Client: My target is the prophage CPZ-55 integrase from Enterobacterales, possibly just one domain of it: MRLTDIAVKSAKPSDKQIKLSDGKGLYLLVHPNGSKYWQAAYRFDGKQKVFSIGTYPSVSLSEARTSLLEMKSLLANGVEVDPLQQKKL

The starting design is a 90-residue minibinder: SEEEEEEREMAELMAKRLMSMLRAGDKGEAKKMLLRFIGPRVFERAGNIVLDDELFEKLSKMSKKELFNFIMGLFKKKREIEAEEAAEAQ

This is the structural model for those sequences.
Amino acid sequence: MRLTDIAVKSAKPSDKQIKLSDGKGLYLLVHPNGSKYWQAAYRFDGKQKVFSIGTYPSVSLSEARTSLLEMKSLLANGVEVDPLQQKKL
Amino acid sequence: SEEEEEEREMAELMAKRLMSMLRAGDKGEAKKMLLRFIGPRVFERAGNIVLDDELFEKLSKMSKKELFNFIMGLFKKKREIEAEEAAEAQ
């Protein structure tokens, strides 16, 4: 289920970090201190990874969705041709 | 850290795309991408990085590795600004 602007604005912190999913890998992370961040989950080289988009409300729900799409476009273009990629993990 | 590793991966992808945009003369698209992933406040608060024609002309002459390093510097500033804002919100 997709988030609404109201759900994002009204999300309250708790003792634990809370992840509110918008779908397609986009989350609002609600930190116990009240901070809200947009994170985008993606897969790279078979591993699940997370990229931090920015903080709410500086980054709106619609802006976060646009950033997710741009991130997926970058991933689609870069997957098979990255000669500088190193396996340091 | 894992966050820094993920920033490096994203910066590599962004450097590749930025190089392509600048070679094609798509300065508007390059500016949109940088503002999207880095955020306008890095450019507003840092004060020493202006997204103008002079900057993009310099970037267009950079190698992919040089662009990667430029972008990594922007991510570092983004983290610093976000940390300052979290402290100010207290």

What is the site like?

Consultant: It spans strands carrying Phe44 and Lys49 through Thr55, the following loop, and a helical stretch including Glu70, Met71, Leu74 and Leu75. Every structure and outcome here is predicted, and none is measured. Each variant is compared with the best design so far, the reference. Initially that is the starting design, which has no reliable placement on the target.

Client: How does M10E, in binder helix 1, affect recognition of the target?

Consultant: Predicted recognition suffers. A hydrophobic side chain becomes an acid, but neither design docks convincingly, so contacts cannot explain the drop.

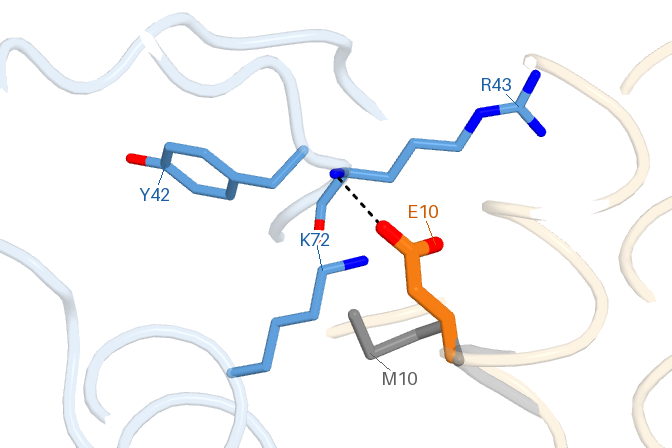
M10E near target Tyr42, Arg43 and Lys72, with the old binder laid onto the new pose, the old side chain gray, the new orange and target residues blue. The close-ups each come from a single predicted structure, whose polar contacts are dashed; some don't hold up in repeat predictions, and the text doesn't count them.

Client: Would you expect R41K/E82Q, in helices 3 and 5, to destabilise the complex?

Consultant: Yes, the complex is predicted to be less stable. One edit keeps a positive charge and the other removes a negative one, but without a dependable pose the cause is unclear.

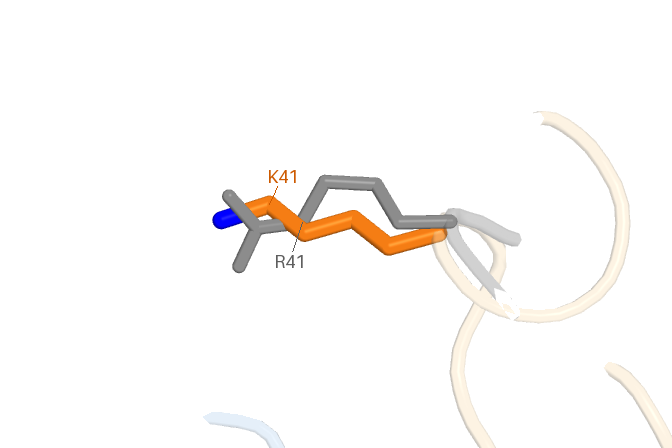
R41K, with the old binder laid onto the new pose and no target residue close enough to draw.

Client: Is E6N/E85Y, replacing acids in helices 1 and 5, bad news for binding?

Consultant: No, predicted binding rises, and this becomes the reference. A credible pose appears: binder Asn6 rests against target Lys49 and hydrogen-bonds to the Val50 backbone. Binder Tyr85 lies against Ser35, Tyr37 and Thr55 and hydrogen-bonds to the backbones of Lys36 and Tyr56. Both new side chains can donate hydrogen bonds, unlike glutamate, which may help, though neither earns the credit alone.

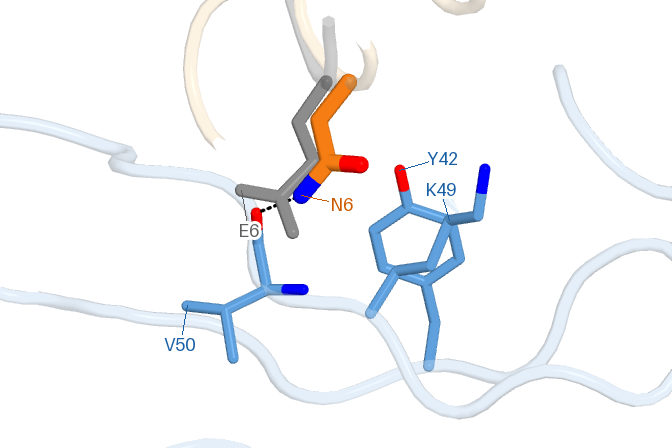
E6N beside target Tyr42, Lys49 and Val50.

Client: Binder Met14 grazes target Leu74, and Ala86 grazes Asn33 and Tyr37. Does M14P/A86P retain, exceed or fall short of the reference's binding?

Consultant: It falls far short in the prediction, losing any reliable pose. Both positions are helical, and proline lacks the backbone hydrogen a helix needs, so distortion is a likely cause.

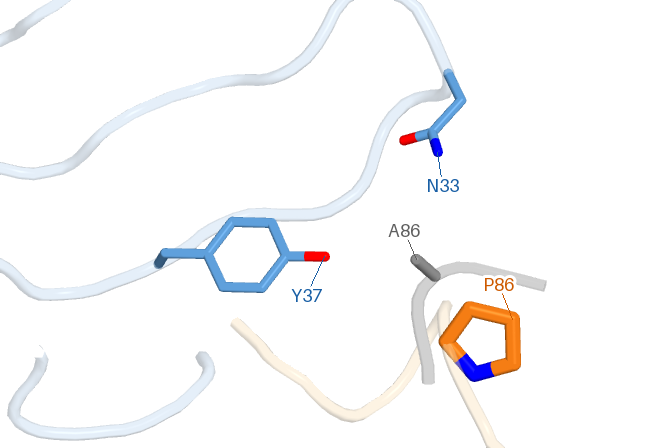
A86P laid onto the earlier pose, near target Asn33 and Tyr37.

Client: Binder Ile81, in helix 5, makes no lasting target contact. What does I81V do to recognition?

Consultant: Modelled recognition suffers badly, and the placement becomes uncertain. The contacts do not explain why losing one carbon costs so much.

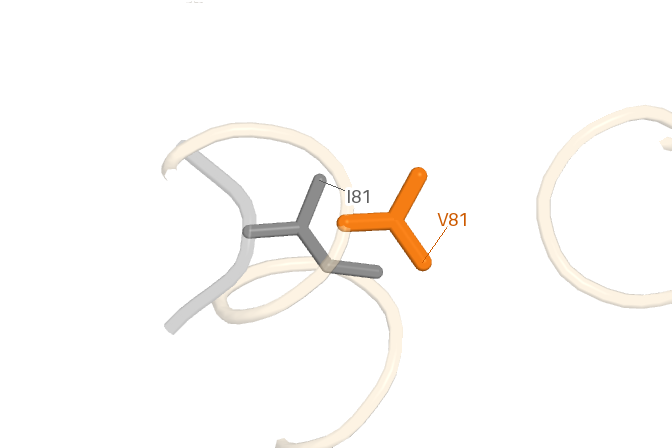
I81V, with no target residue close enough to draw.

Client: Binder Glu82 sits against target Thr55. Would E82R destabilise the complex?

Consultant: Yes, lower stability is expected, and no clear pose remains. A longer side chain of opposite charge may fit poorly beside that strand.

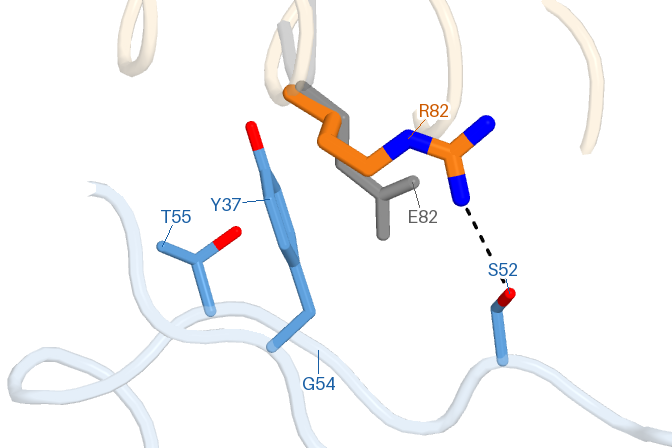
E82R with target Tyr37, Ser52, Gly54 and Thr55.

Client: Binder Asn6 and Tyr85 both hydrogen-bond to the target's backbone. Frankly, is N6D/Y85E bad news?

Consultant: Yes, predicted binding drops sharply, with no trustworthy pose. Two acids replace two hydrogen-bond donors, and the aromatic ring goes too, so either edit could be responsible.

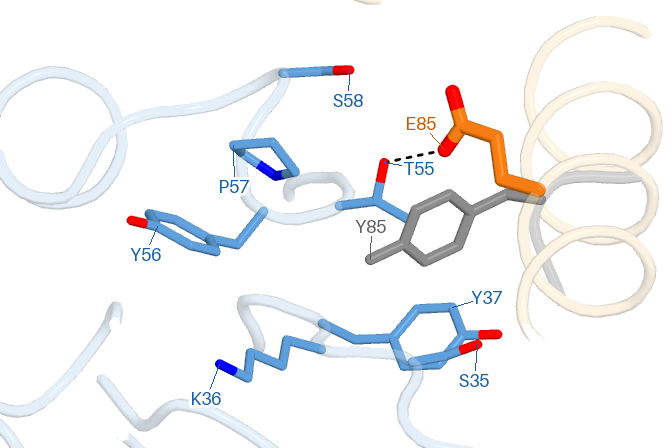
Y85E with target Ser35 to Tyr37 and Thr55 to Ser58.

Client: At those same backbone-bonding positions, does N6M/Y85Q match, beat or trail the reference?

Consultant: Its computed binding trails by a wide margin, and the docking is unresolved. Both replacements are neutral, so avoiding acids is not enough. Asparagine's short amide, tyrosine's ring, or both may matter.

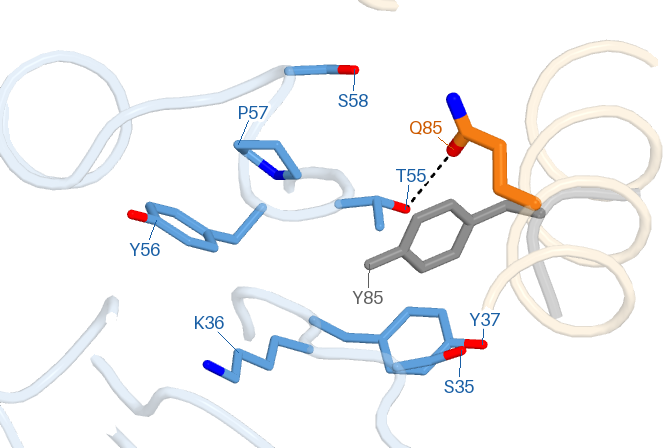
Y85Q with target Ser35 to Tyr37 and Thr55 to Ser58.

Client: Binder Asn6 bonds to target Val50, while Met10 nestles against target Phe51 and Met71. Can you explain how N6D/M10L affects recognition?

Consultant: Recognition is predicted to suffer greatly, leaving no settled pose. Aspartate lacks the amide donor, and branched leucine may fit less well than flexible methionine, but the effects cannot be separated.

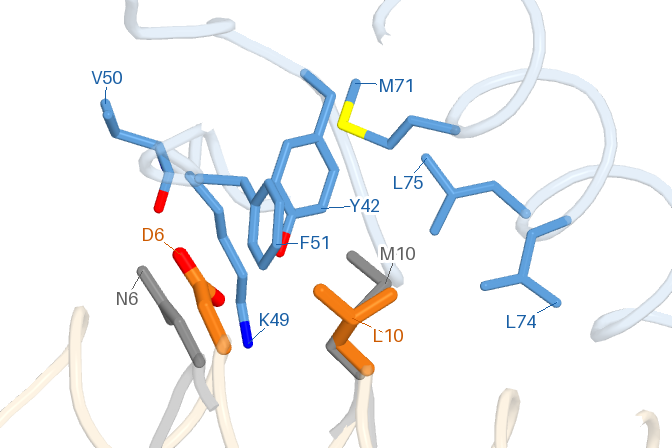
N6D/M10L laid onto the earlier pose, near target residues including Lys49, Val50, Phe51 and Met71.

Client: Further along helix 1 from Asn6, binder Leu13 leans on target Leu74 and Leu75. Should N6E/L13E destabilise the complex?

Consultant: Yes, severely, according to the prediction, which no longer places the binder reliably. Plausibly, a charge is unwelcome against those leucines, and the backbone bond at position 6 may be lost too.

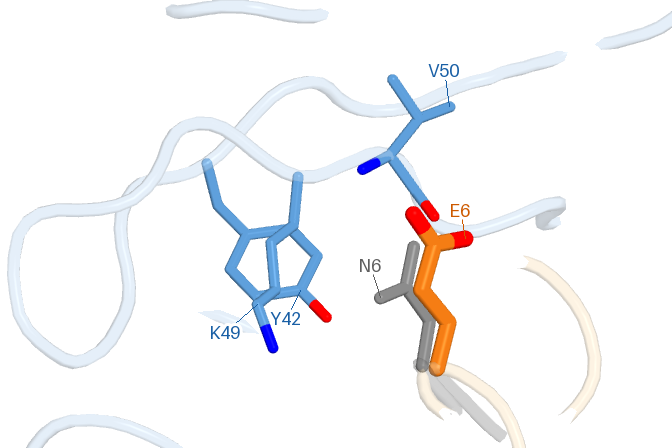
N6E laid onto the earlier pose, near target Tyr42, Lys49 and Val50.

Client: Binder Ser20, also in helix 1, has no regular target contact. Is S20E bad news for binding?

Consultant: No, it's neutral news: predicted binding is about the same. Glu20 also stays off the target, probably why the charge is tolerated. The edit is not kept.

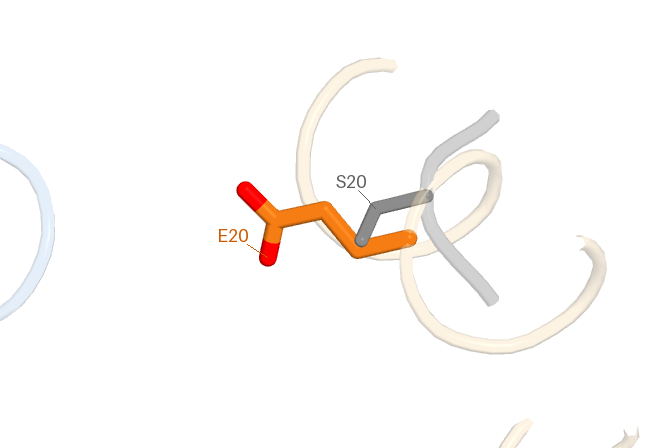
S20E, with no target residue near enough to show.

Client: Binder Leu13 meets target Leu74 and Leu75, and Ala86 brushes Asn33 and Tyr37. Does L13V/A86S retain, exceed or fall short of the reference's binding?

Consultant: It roughly retains it, as modelled. Val13 reaches both leucines, suggesting a smaller aliphatic group can serve, and Ser86 hydrogen-bonds to target Asn33. The reference still carries only E6N/E85Y.

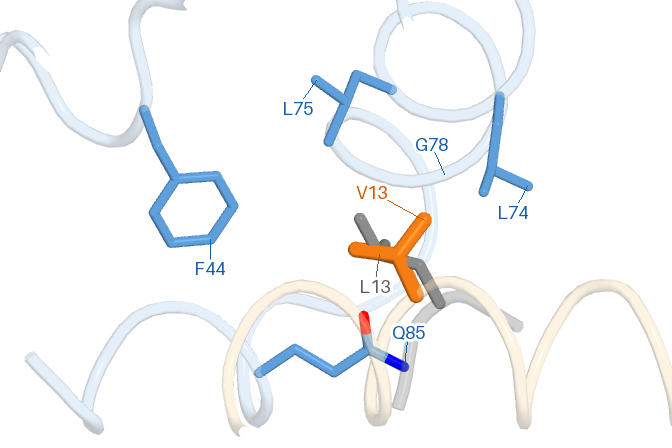
L13V with target Phe44, Leu74, Leu75, Gly78 and Gln85.

Client: Neither Lys64 nor Ile81, in binder helix 5, consistently touches the target. What is the effect of K64S/I81V on recognition?

Consultant: Predicted recognition improves, and both edits join the reference. Neither new residue makes a steady contact, but the pose shifts. Binder Glu3 gains a hydrogen bond to target Ser52, Arg41 gains one to the Ser58 backbone, and Met14 settles against Leu74. Binder Leu13 loses its packing with Leu75, Tyr85 loses Ser35, and Lys78 loses its bond to the Ser52 backbone. Since I81V alone fares much worse, K64S appears to make the difference in this pairing, by an indirect route the contacts do not reveal.

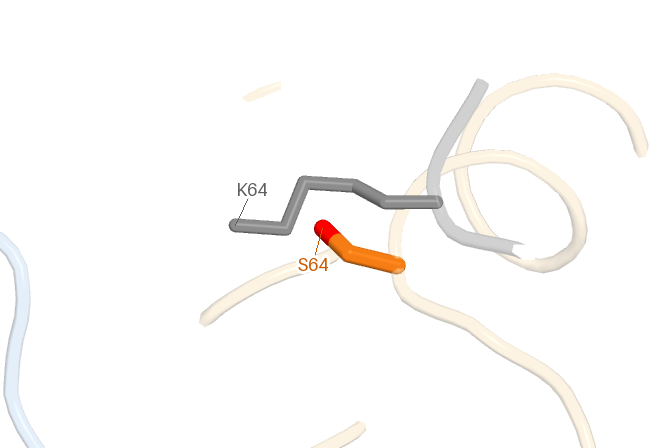
K64S, with no target residue near enough to show.

Client: Binder Phe37, in helix 2, presses on target Phe51, Glu70 and Met71. Would you expect F37M to destabilise the complex?

Consultant: No, the complex is predicted to be more stable, and F37M is carried forward. Met37 keeps those partners and adds target Leu74. A flexible hydrophobic chain probably follows this surface better than a rigid ring.

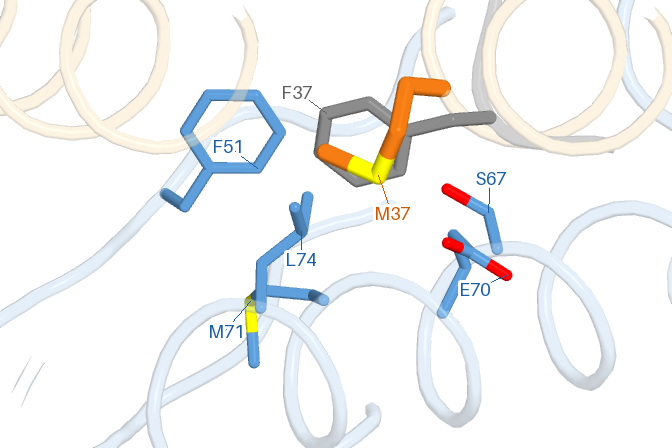
F37M with target Phe51, Ser67, Glu70, Met71 and Leu74.

Client: In this reference, binder Leu13 contacts target Leu74, Leu75 and Gly78, while Lys16 has no steady partner. Plainly, is L13F/K16L bad news?

Consultant: Yes, computed binding suffers heavily, and the pose is no longer dependable. Phenylalanine may be too bulky there, or replacing lysine with a greasy residue may disturb the binder.

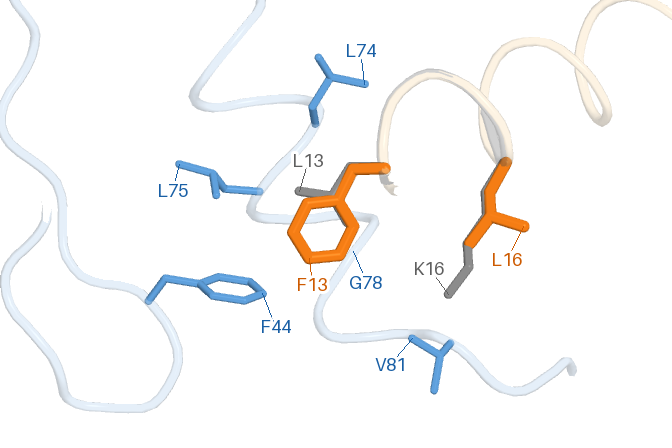
L13F/K16L laid onto the earlier pose, near target Phe44, Leu74, Leu75, Gly78 and Val81.

Client: Starting from those same Leu13 contacts, does L13E alone match, beat or fall short of the reference?

Consultant: Its predicted binding falls short. Glu13 only skims target Phe44, Leu74 and Asn77. This isolated edit supports the inference that the patch prefers a hydrophobic partner.

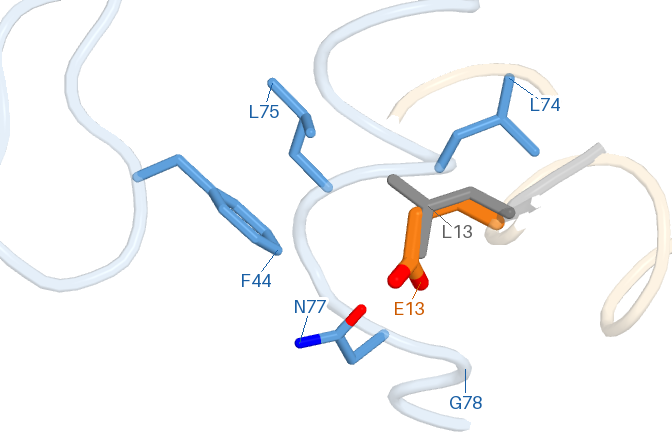
L13E with target Phe44, Leu74, Leu75, Asn77 and Gly78.

Client: Binder Leu13 covers that patch, and Pro40, in helix 3, lightly touches target Glu63. How does L13Y/P40R affect recognition?

Consultant: Recognition suffers in the prediction, although Arg40 forms a salt bridge with Glu63. Tyr13 contacts target Phe44, Leu75 and Gly78 but not Leu74. Binder Lys78 regains its bond to the Ser52 backbone, while Glu9 loses its packing on Phe44, and Tyr85 on Ser58. The larger ring may displace useful contacts, though removing proline could also contribute.

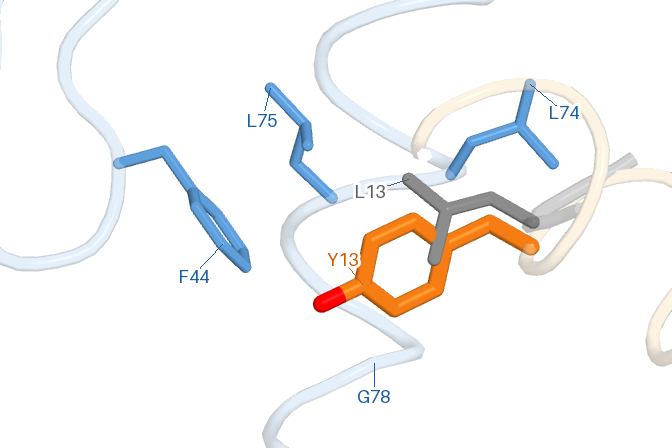
L13Y with target Phe44, Leu74, Leu75 and Gly78.

Client: Binder Asn6 still touches target Lys49 and bonds to Val50, and Met14 rests on Leu74. Would N6E/M14L destabilise the complex?

Consultant: Yes, a large loss of stability is predicted. Leu14 keeps the Leu74 contact, while Glu6 lies against Lys49 and Val50 without the backbone hydrogen bond. Binder Leu13 also loses Gly78. The missing bond is a plausible cause, but M14L may share the blame.

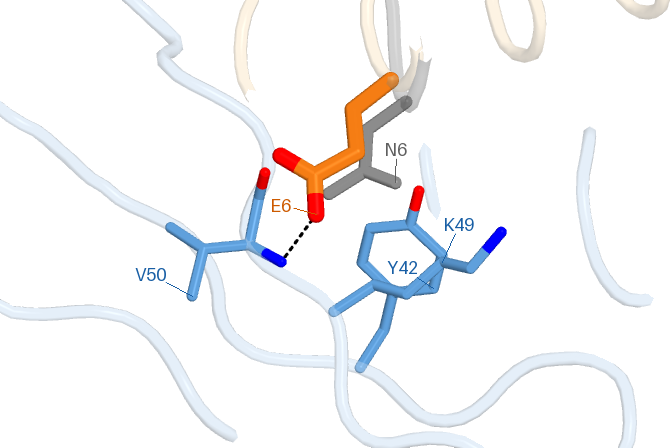
N6E beside target Tyr42, Lys49 and Val50.

Client: Which design is best overall?

Consultant: The one carrying E6N/F37M/K64S/I81V/E85Y, which has a confidently modelled interface and far better predicted binding than the start: SEEEENEREMAELMAKRLMSMLRAGDKGEAKKMLLRMIGPRVFERAGNIVLDDELFEKLSKMSSKELFNFIMGLFKKKREVEAEYAAEAQ

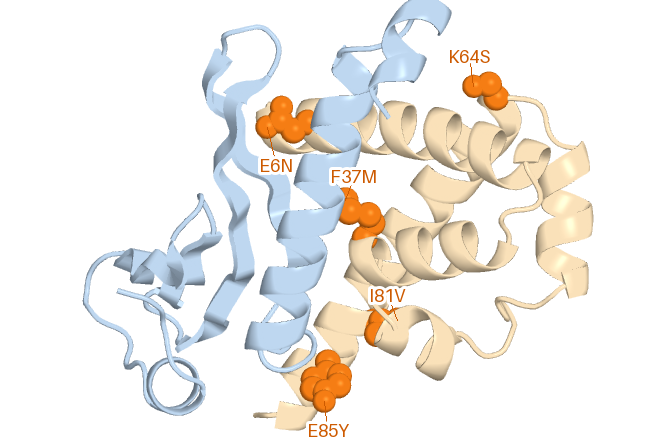
The whole final complex, with the target pale blue, the binder pale orange and side chains that differ from the start as orange spheres.

Client: So what does this target want from a binder?

Consultant: The predictions favor flexible or modestly sized hydrophobic side chains over target Phe51, Met71, Leu74 and Leu75. Binder Met10, Leu13, Met14 and Met37 supply them, joined by Phe75 against Phe51. Methionine is preferred to phenylalanine at 37, and valine appears tolerable at 13.

Around that core, they favor hydrogen bonds to the target's backbone: binder Asn6 to Val50, Lys78 to Ile53, Glu82 to Thr55 and Arg41 to Ser58. Binder Glu9 and Arg36 form salt bridges with Lys49 and Glu70 respectively, and Tyr85 ends up against Pro57 and Ser58. Asn6 and Tyr85 look worth keeping, though neither is ever changed alone.

They disfavor glutamate at binder positions 10 and 13 and arginine at 82. On the weaker evidence of paired edits, they also argue against acids at 6, aromatic rings at 13, and prolines at helical positions 14 and 86.